The binder covers a mixed surface on a bacterial polymerase beta nucleotidyltransferase domain-containing protein: helices bearing leucines and polar residues, strands carrying aspartates and hydrophobic side chains, and the loops beside them.

Target sequence: MNGELKPEYRRRIIEILTANPKVERVVLFGSRARGEARPASDVDLALYGKDLTLADLARFQAELEETDIPQRIDLILADAIDNLSLRNQIETEGIEWFRRRREEAVP

The binder is a nanobody of 118 residues, starting as: EVQLQASGGGLVQPGGSLRLSCAASGISVDAYRMSWYRQAPGKQREVVATITKYNIKMYQDSVEGRFTISRDMAKNTVYLQMNSLKPEDTAVYFCNARLFGAPSENYWGQGTQVTVSS

Here is the predicted structure of the unmutated complex.
Amino acid sequence: MNGELKPEYRRRIIEILTANPKVERVVLFGSRARGEARPASDVDLALYGKDLTLADLARFQAELEETDIPQRIDLILADAIDNLSLRNQIETEGIEWFRRRREEAVP
Amino acid sequence: EVQLQASGGGLVQPGGSLRLSCAASGISVDAYRMSWYRQAPGKQREVVATITKYNIKMYQDSVEGRFTISRDMAKNTVYLQMNSLKPEDTAVYFCNARLFGAPSENYWGQGTQVTVSS
């Protein structure tokens, strides 16, 4: 039993999300992060970035809707999470799909 | 057959309050991503508030702290409580229910007019 998302779908999702420079981190959570997913399970993603807005999420979801990815993709702003249980789930079980790297300043 | 019936709009003075209702049939409001959008004259429709199946509530920056999205499962209804209304909140407000995927599900209610005017 392998509930892993196809690598090509993951890559495409990351490309869409990270084209916006406001996105600093993308973290998978939910059943897929726990290893309990079935092929049809939702893709639950928490987006990190201090400048991300609900309008940004709406645009991402419209772009994702135009893909041929069959799974349902649910995006949340990580800063909006006030549920301790969900926050702990993401912190302990979440799988980081992307972290934006910045080259450190060189003197 | 999915129907979203939005109501509760009206004319209020600045600083006033309104509660919008979106009564759903054909879906359960806890299974969908439920959102309120608004469209002011000459502007594109914009998302104002969203509540997810995880009960995560997200707001446009301009309304955070003033607007509250919620749902009542017994009535299968989503609400938008709008406090401290400003003239720039004047718009037609729409209820939306979505599931993203292939195939996606995307349902819209009729608009309800909110006018904030002195």

Numbering runs sequentially along each chain, not by an antibody scheme. All structures and binding changes here come from computational prediction, and none has been observed experimentally. Each step makes substitutions in the baseline, the best binder so far, and is compared with it.

## Step 1: Position 53

Which word fits the Lys53Phe variant's predicted binding, stronger or weaker? Weaker, by a wide margin.

In the binder's CDR2, Lys53 forms a salt bridge with target Asp42. Phenylalanine cannot pair with that charge, which may explain the loss, but the variant cannot be placed reliably, so its contacts are unknown. Lys53 stays.

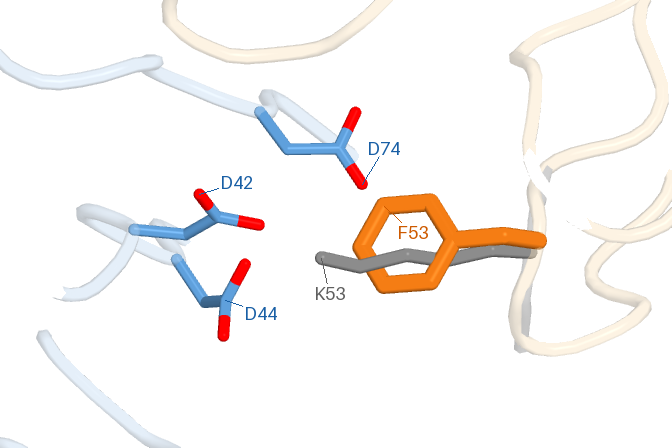
Lys53Phe is overlaid on the earlier pose near target Asp42, Asp44 and Asp74, with the old side chain gray, the new one orange and target residues blue. Only one of the repeated predictions is pictured each time, with dashes for its possible hydrogen bonds; a bond that most other predictions lack is treated as absent in the text.

## Step 2: Positions 56 and 105

Is binding modelled as weaker or stronger with Ile56Leu + Glu105Lys? Weaker.

In CDR2, leucine keeps isoleucine's contacts with target Ala80 and Ile81 but trades Leu86 for Ile76. CDR3 residue 105 only grazes target Arg72 either way, though lysine brings a like charge near it. Binder Ser104 also loses its hydrogen bond to target Glu65. Either substitution could be responsible, and neither is kept.

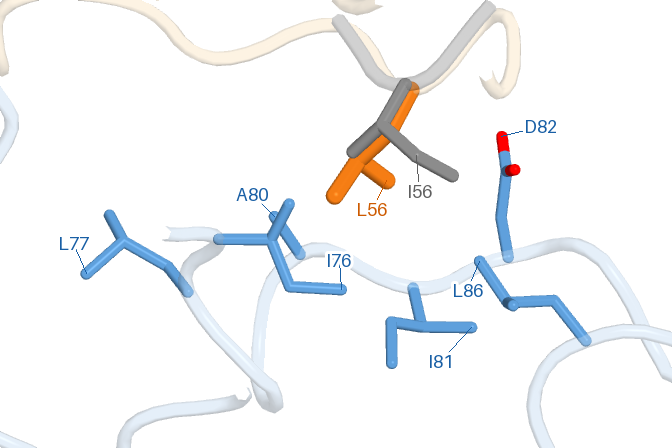
Ile56Leu is shown with target Ile76, Ala80, Ile81 and Leu86.

## Step 3: Positions 54 and 100

How does Tyr54Phe + Phe100Leu look for binding? Promising: predicted binding improves.

In CDR2, Phe54 still lies against target Phe29 and Asp44, without tyrosine's hydrogen bond to Asp44. In CDR3, Phe100 rests on target Gln61, whereas Leu100 also reaches Leu64, Glu65 and Ile73 and forms a backbone hydrogen bond with Ile73. Binder Thr52 and Lys53 gain contact with target Ile76 and Asp74, respectively, while binder Ser104 loses its hydrogen bond to Glu65.

Leucine may fit better between the target's helix and strand, but the gain belongs to the pair. Both enter the baseline.

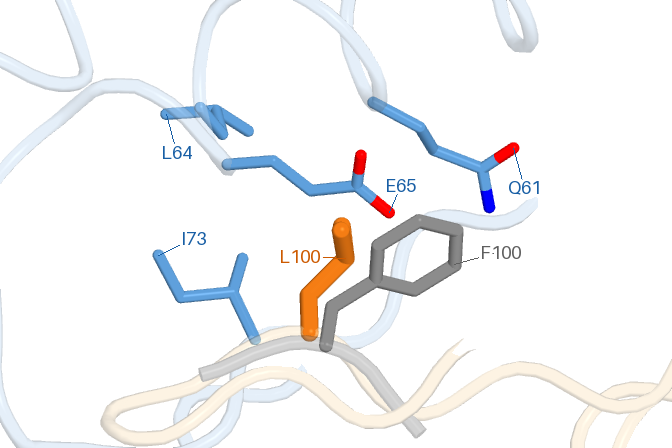
Phe100Leu is shown with target Gln61, Leu64, Glu65 and Ile73.

## Step 4: Position 102

Is Ala102Val bad news for binding? No, the prediction is neutral.

This CDR3 residue keeps its backbone hydrogen bond and packing with target Pro70, and valine adds contact with Asp68 and Ile69. Touching more of this loop brings no evident benefit, so Ala102 remains.

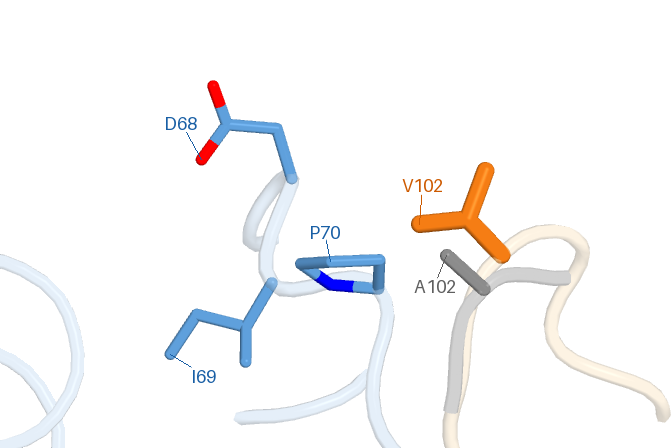
Ala102Val is shown with target Asp68, Ile69 and Pro70.

## Step 5: Position 53

If we introduce Lys53Arg, should we expect the binder to improve? No, expect no meaningful change.

Binder Lys53 now forms salt bridges with target Asp42 and Asp44 and touches Asp74. Arginine bridges to Asp74 as well. Either positive side chain seems to satisfy this acidic patch, and the baseline keeps lysine.

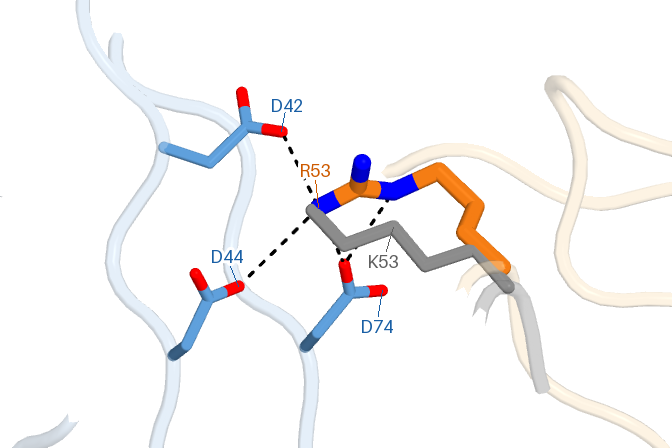
Lys53Arg is shown with target Asp42, Asp44 and Asp74.

## Step 6: Position 58

Pick the word for the Met58Tyr variant's computed binding: stronger or weaker? Much weaker.

Like methionine, tyrosine at this CDR2 position meets target Leu54, Leu57, Ile76, Leu77 and Ala80, and it adds a hydrogen bond to the Leu77 backbone. However, binder Arg33 loses its salt bridge to target Asp74 as Lys53 gains one, and binder Thr50 and Thr52 lose their packing on target Leu54 and Ile76. The rigid ring may unsettle its neighbours where flexible methionine adapts. Met58 stays.

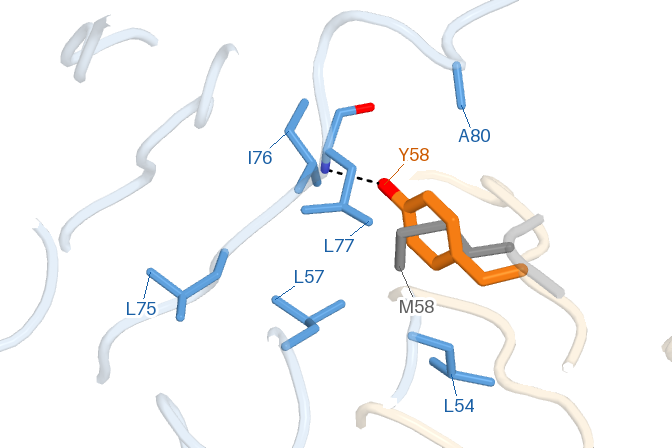
Met58Tyr is shown with target Leu54, Leu57, Ile76, Leu77 and Ala80.

## Step 7: Positions 50 and 105

Weaker or stronger: the binder with Thr50Gly + Glu105Ile? Weaker, the model predicts.

Glycine gives up most of Thr50's CDR2 contact with target Leu54. Binder Glu105 now has a salt bridge to target Arg72, which isoleucine reduces to simple packing. Binder Ala102 shifts its backbone bond from target Pro70 to Ile69 and meets Asp68, while binder Arg33 and Met58 lose touch with target Gln61 and Ile76. The cost cannot be divided between the substitutions, and both are dropped.

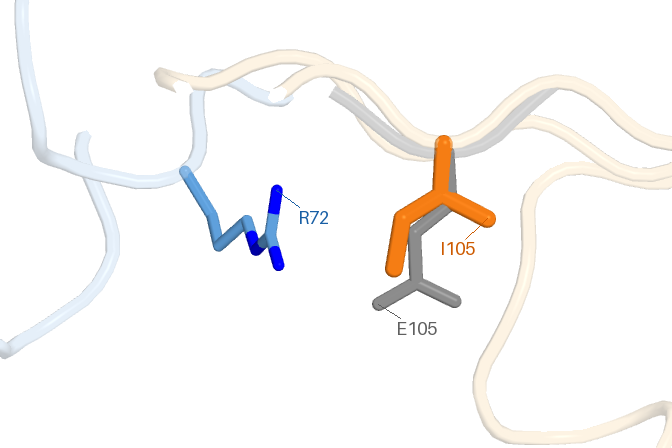
Glu105Ile is shown with target Arg72.

## Step 8: Position 33

What is the outlook for binding with Arg33Thr? Promising, with an improvement predicted.

In CDR1, Arg33 touches target Gln61, forms a salt bridge with Asp74 and hydrogen-bonds to the Leu75 backbone. Threonine merely brushes Gln61, so local contacts do not explain the gain. Neighbours may compensate: binder Lys53 swaps a salt bridge from target Asp44 to Asp74, binder Phe54 reaches Asp74, and binder Asn106 hydrogen-bonds to target Glu65. Thr33 joins the baseline.

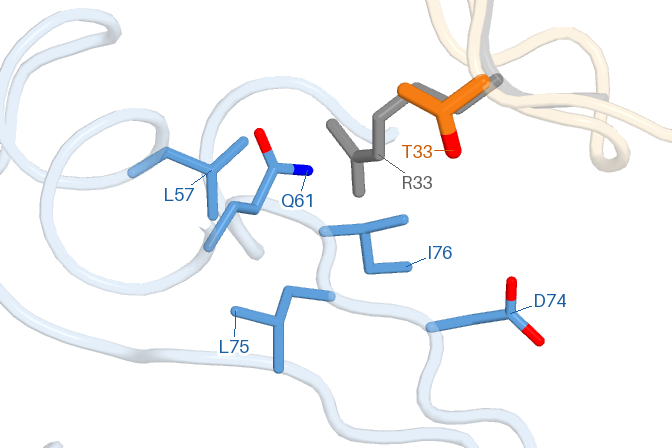
Arg33Thr is shown with target Gln61, Asp74 and Leu75.

## Step 9: Positions 59 and 100

Frankly, is Tyr59Pro + Leu100Phe bad news? Yes, predicted binding suffers badly.

Tyr59 in CDR2 hardly meets target Leu54, while binder Leu100 sits among target Gln61, Leu64, Glu65 and Ile73. No dependable complex emerges for the variant. Proline may distort the backbone, phenylalanine may fit less well, or both. The baseline stands.

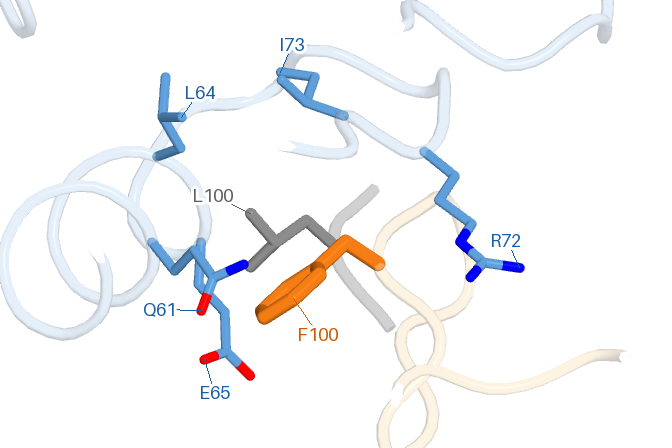
Leu100Phe is shown with target Gln61, Leu64, Glu65 and Ile73.

## Step 10: Positions 99 and 100

Should we expect Leu99Tyr + Leu100Phe to improve the binder? No, expect a steep decline.

Binder Leu99 leans on target Arg72, next to Leu100's backbone bond with target Ile73. Adjacent aromatic rings may crowd this stretch of CDR3, but the variant's placement is too uncertain to show that or to single out either substitution. Both leucines stay.

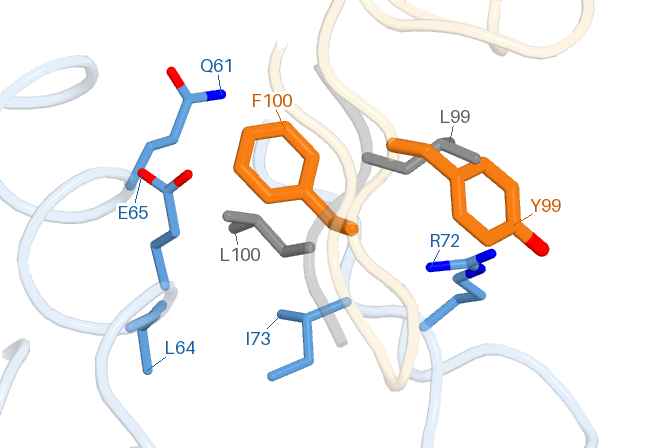
Leu99Tyr + Leu100Phe is overlaid on the earlier pose near target Gln61, Leu64, Glu65, Arg72 and Ile73.

## Step 11: Position 100

Which describes the Leu100Gln variant's modelled binding, stronger or weaker? Weaker.

Glutamine still touches target Leu64, Glu65 and Ile73 but loses Gln61 and the backbone bond to Ile73. Binder Gly101 and Pro103 lose their hydrogen bonds to target Arg72, and binder Phe54 leaves Asp74, although Lys53 regains its bridge to target Asp44. A polar side chain probably anchors CDR3 less well in this partly hydrophobic site. Leu100 is retained.

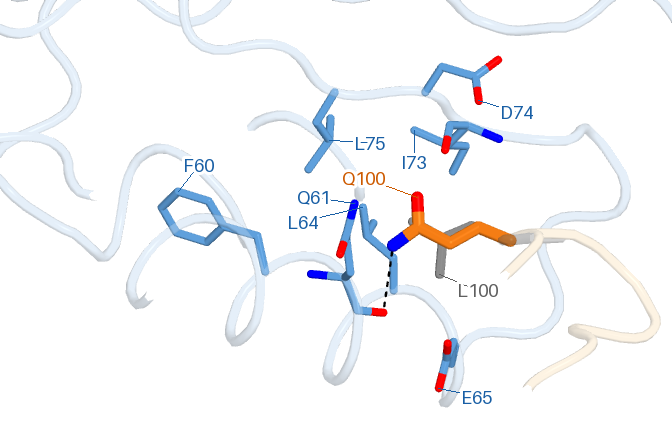
Leu100Gln is shown with target Gln61, Leu64, Glu65 and Ile73.

## Step 12: Position 98

Weaker or stronger: predicted binding with Arg98Leu? Stronger.

Arg98 in CDR3 pairs with target Glu65 in the starting design, but in this baseline it only rests against target Gln61. Leucine does the same, so the contacts leave the gain unexplained. It may help to provide that packing without an unpaired charge. Leu98 is carried forward.

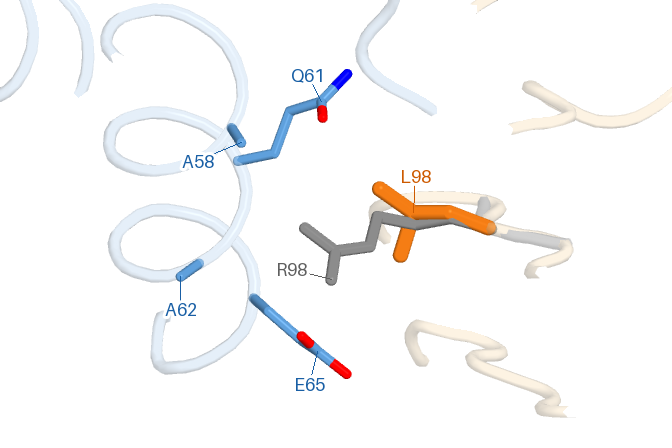
Arg98Leu is shown with target Ala58, Gln61, Ala62 and Glu65.

## Step 13: Position 102

How does Ala102Gly look for binding? Unremarkable, with computed binding about unchanged.

Alanine's packing and backbone bond with target Pro70 give way to a backbone bond with target Ile69. Since valine is also neutral, this position seems to work mainly through its backbone. Ala102 stays.

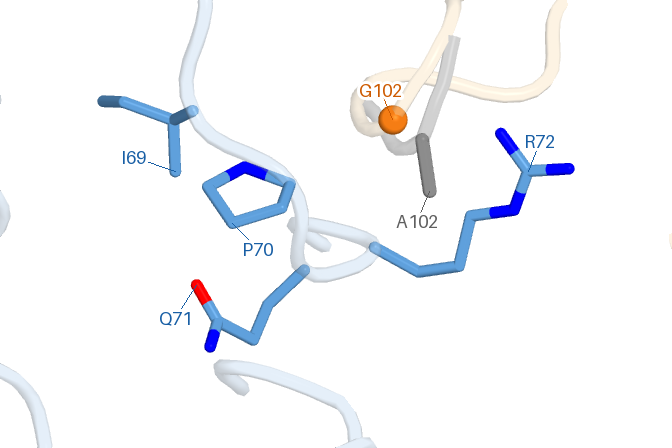
Ala102Gly is shown with target Ile69, Pro70, Gln71 and Arg72.

## Step 14: Position 104

Is Ser104Trp bad news for binding? Yes, binding is predicted to suffer.

Both side chains touch target Glu65 from CDR3. With tryptophan, binder Ala102 exchanges packing on target Pro70 for contact with Asp68 and a backbone bond to Ile69. Binder Gly101 loses its bond to target Arg72, and binder Phe54 its contact with Asp74. The bulky ring may displace the loop, and it is not kept.

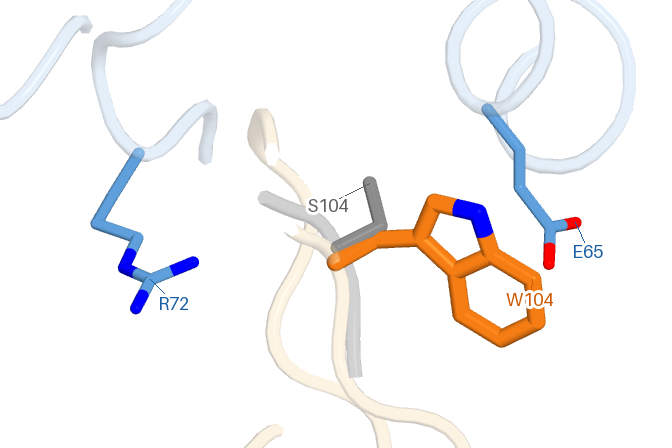
Ser104Trp is shown with target Glu65 and Arg72.

## Step 15: Positions 56 and 104

If we introduce Ile56Val + Ser104Thr, should we expect improvement? No, expect much the same binding.

Valine holds target Ala80 and Ile81 while exchanging Leu86 for Ile76, and threonine keeps serine's contact with target Glu65. Binder Ala102 gains target Gln71, and binder Asn106 stops packing against Glu65. These conservative substitutions appear tolerable together, but the baseline is unchanged.

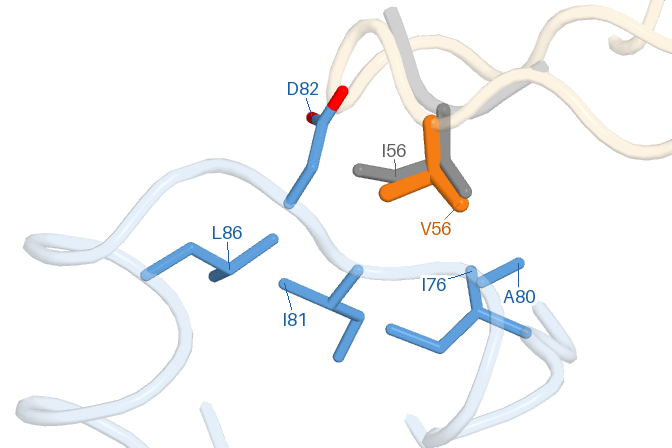
Ile56Val is shown with target Ile76, Ala80, Ile81 and Leu86.

## Step 16: Position 59

Pick the word for the Tyr59Phe variant's predicted binding: stronger or weaker? Neither; it is about equal.

Either ring only skims target Leu54, so the hydroxyl probably contributes little to the interface. Tyr59 remains.

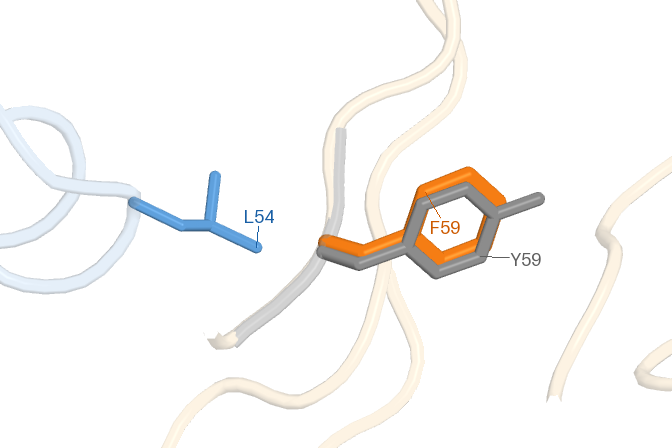
Tyr59Phe is shown with target Leu54.

## Step 17: Position 100

Is binding expected to be weaker or stronger with Leu100Trp? Far weaker.

Leucine nestles against target Gln61, Leu64, Glu65 and Ile73, whereas the tryptophan variant yields no trustworthy binding arrangement. Its ring is plausibly too large for the space between helix and strand. Leu100 stays.

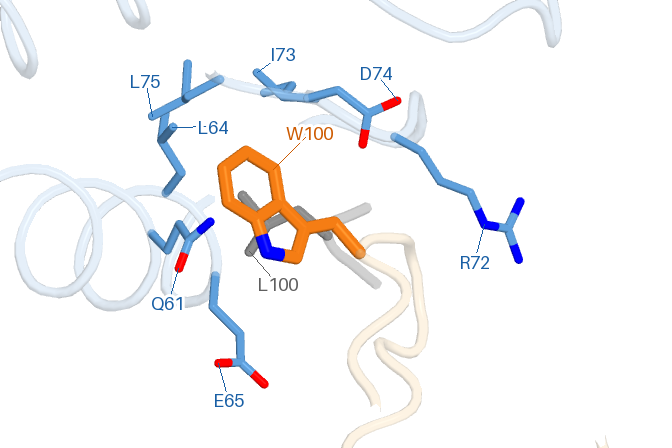
Leu100Trp is shown with target Gln61, Leu64, Glu65 and Ile73.

## Step 18: Position 101

What is the outlook for binding with Gly101Ser? Unremarkable, with little change predicted.

In CDR3, glycine's backbone bond to target Arg72 is replaced by a serine hydrogen bond to the target's Pro70 backbone. Arg72 bonds to binder Ala31 instead of Pro103 and lies near the like charge of binder Lys53. Binder Ala102 shifts its packing from target Pro70 to Asp68, and binder Phe54 leaves Asp74. Gains and losses may cancel, and Gly101 stays.

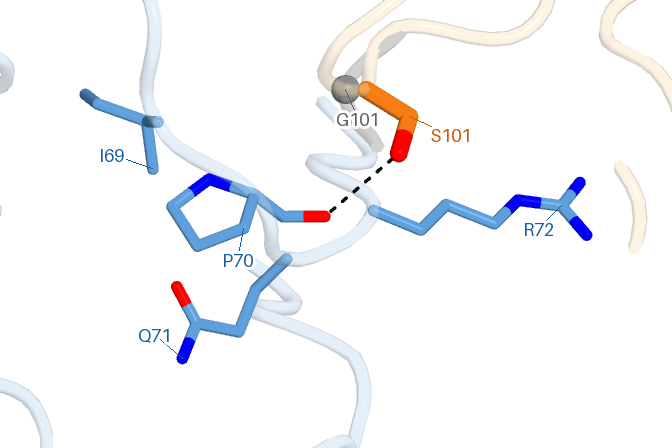
Gly101Ser is shown with target Ile69, Pro70, Gln71 and Arg72.

## What this target wants

The best design carries Arg33Thr + Tyr54Phe + Arg98Leu + Phe100Leu. Its complex is modelled with confidence, and it is predicted to bind far better than the start.

Final sequence: EVQLQASGGGLVQPGGSLRLSCAASGISVDAYTMSWYRQAPGKQREVVATITKFNIKMYQDSVEGRFTISRDMAKNTVYLQMNSLKPEDTAVYFCNALLLGAPSENYWGQGTQVTVSS

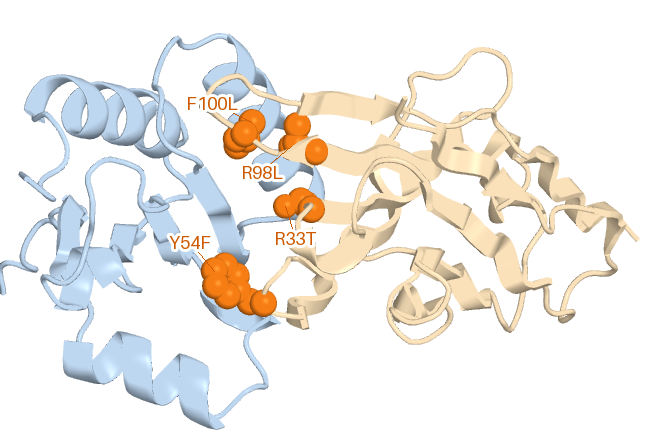
The final complex shows the target in pale blue and the binder in pale orange, with the substituted side chains at 33, 54, 98 and 100 as orange spheres.

CDR2 and CDR3 carry most of the interface. In CDR2, the predictions favor lysine or arginine at 53, facing target Asp42, Asp44 and Asp74, and flexible methionine at 58 against the target's leucines. The best design also sets an aromatic ring at 54 on target Phe29 and a branched hydrophobic residue at 56 on target Ala80 and Ile81.

In CDR3, they favor leucine at 100, with its backbone bonded to target Ile73, followed by compact residues at 101, 102 and 104. Binder Leu99 and Glu105 engage target Arg72, though neither is tested alone. Leucine at 98 and threonine at CDR1 position 33 both outperform arginine, so positive charge is not welcome everywhere on this acidic surface.

The predictions argue against phenylalanine at 53, tyrosine at 58, glutamine at 100 and tryptophan at 100 or 104. Overall, they favor side chains that suit the local charge and space over those that simply add bulk or contacts.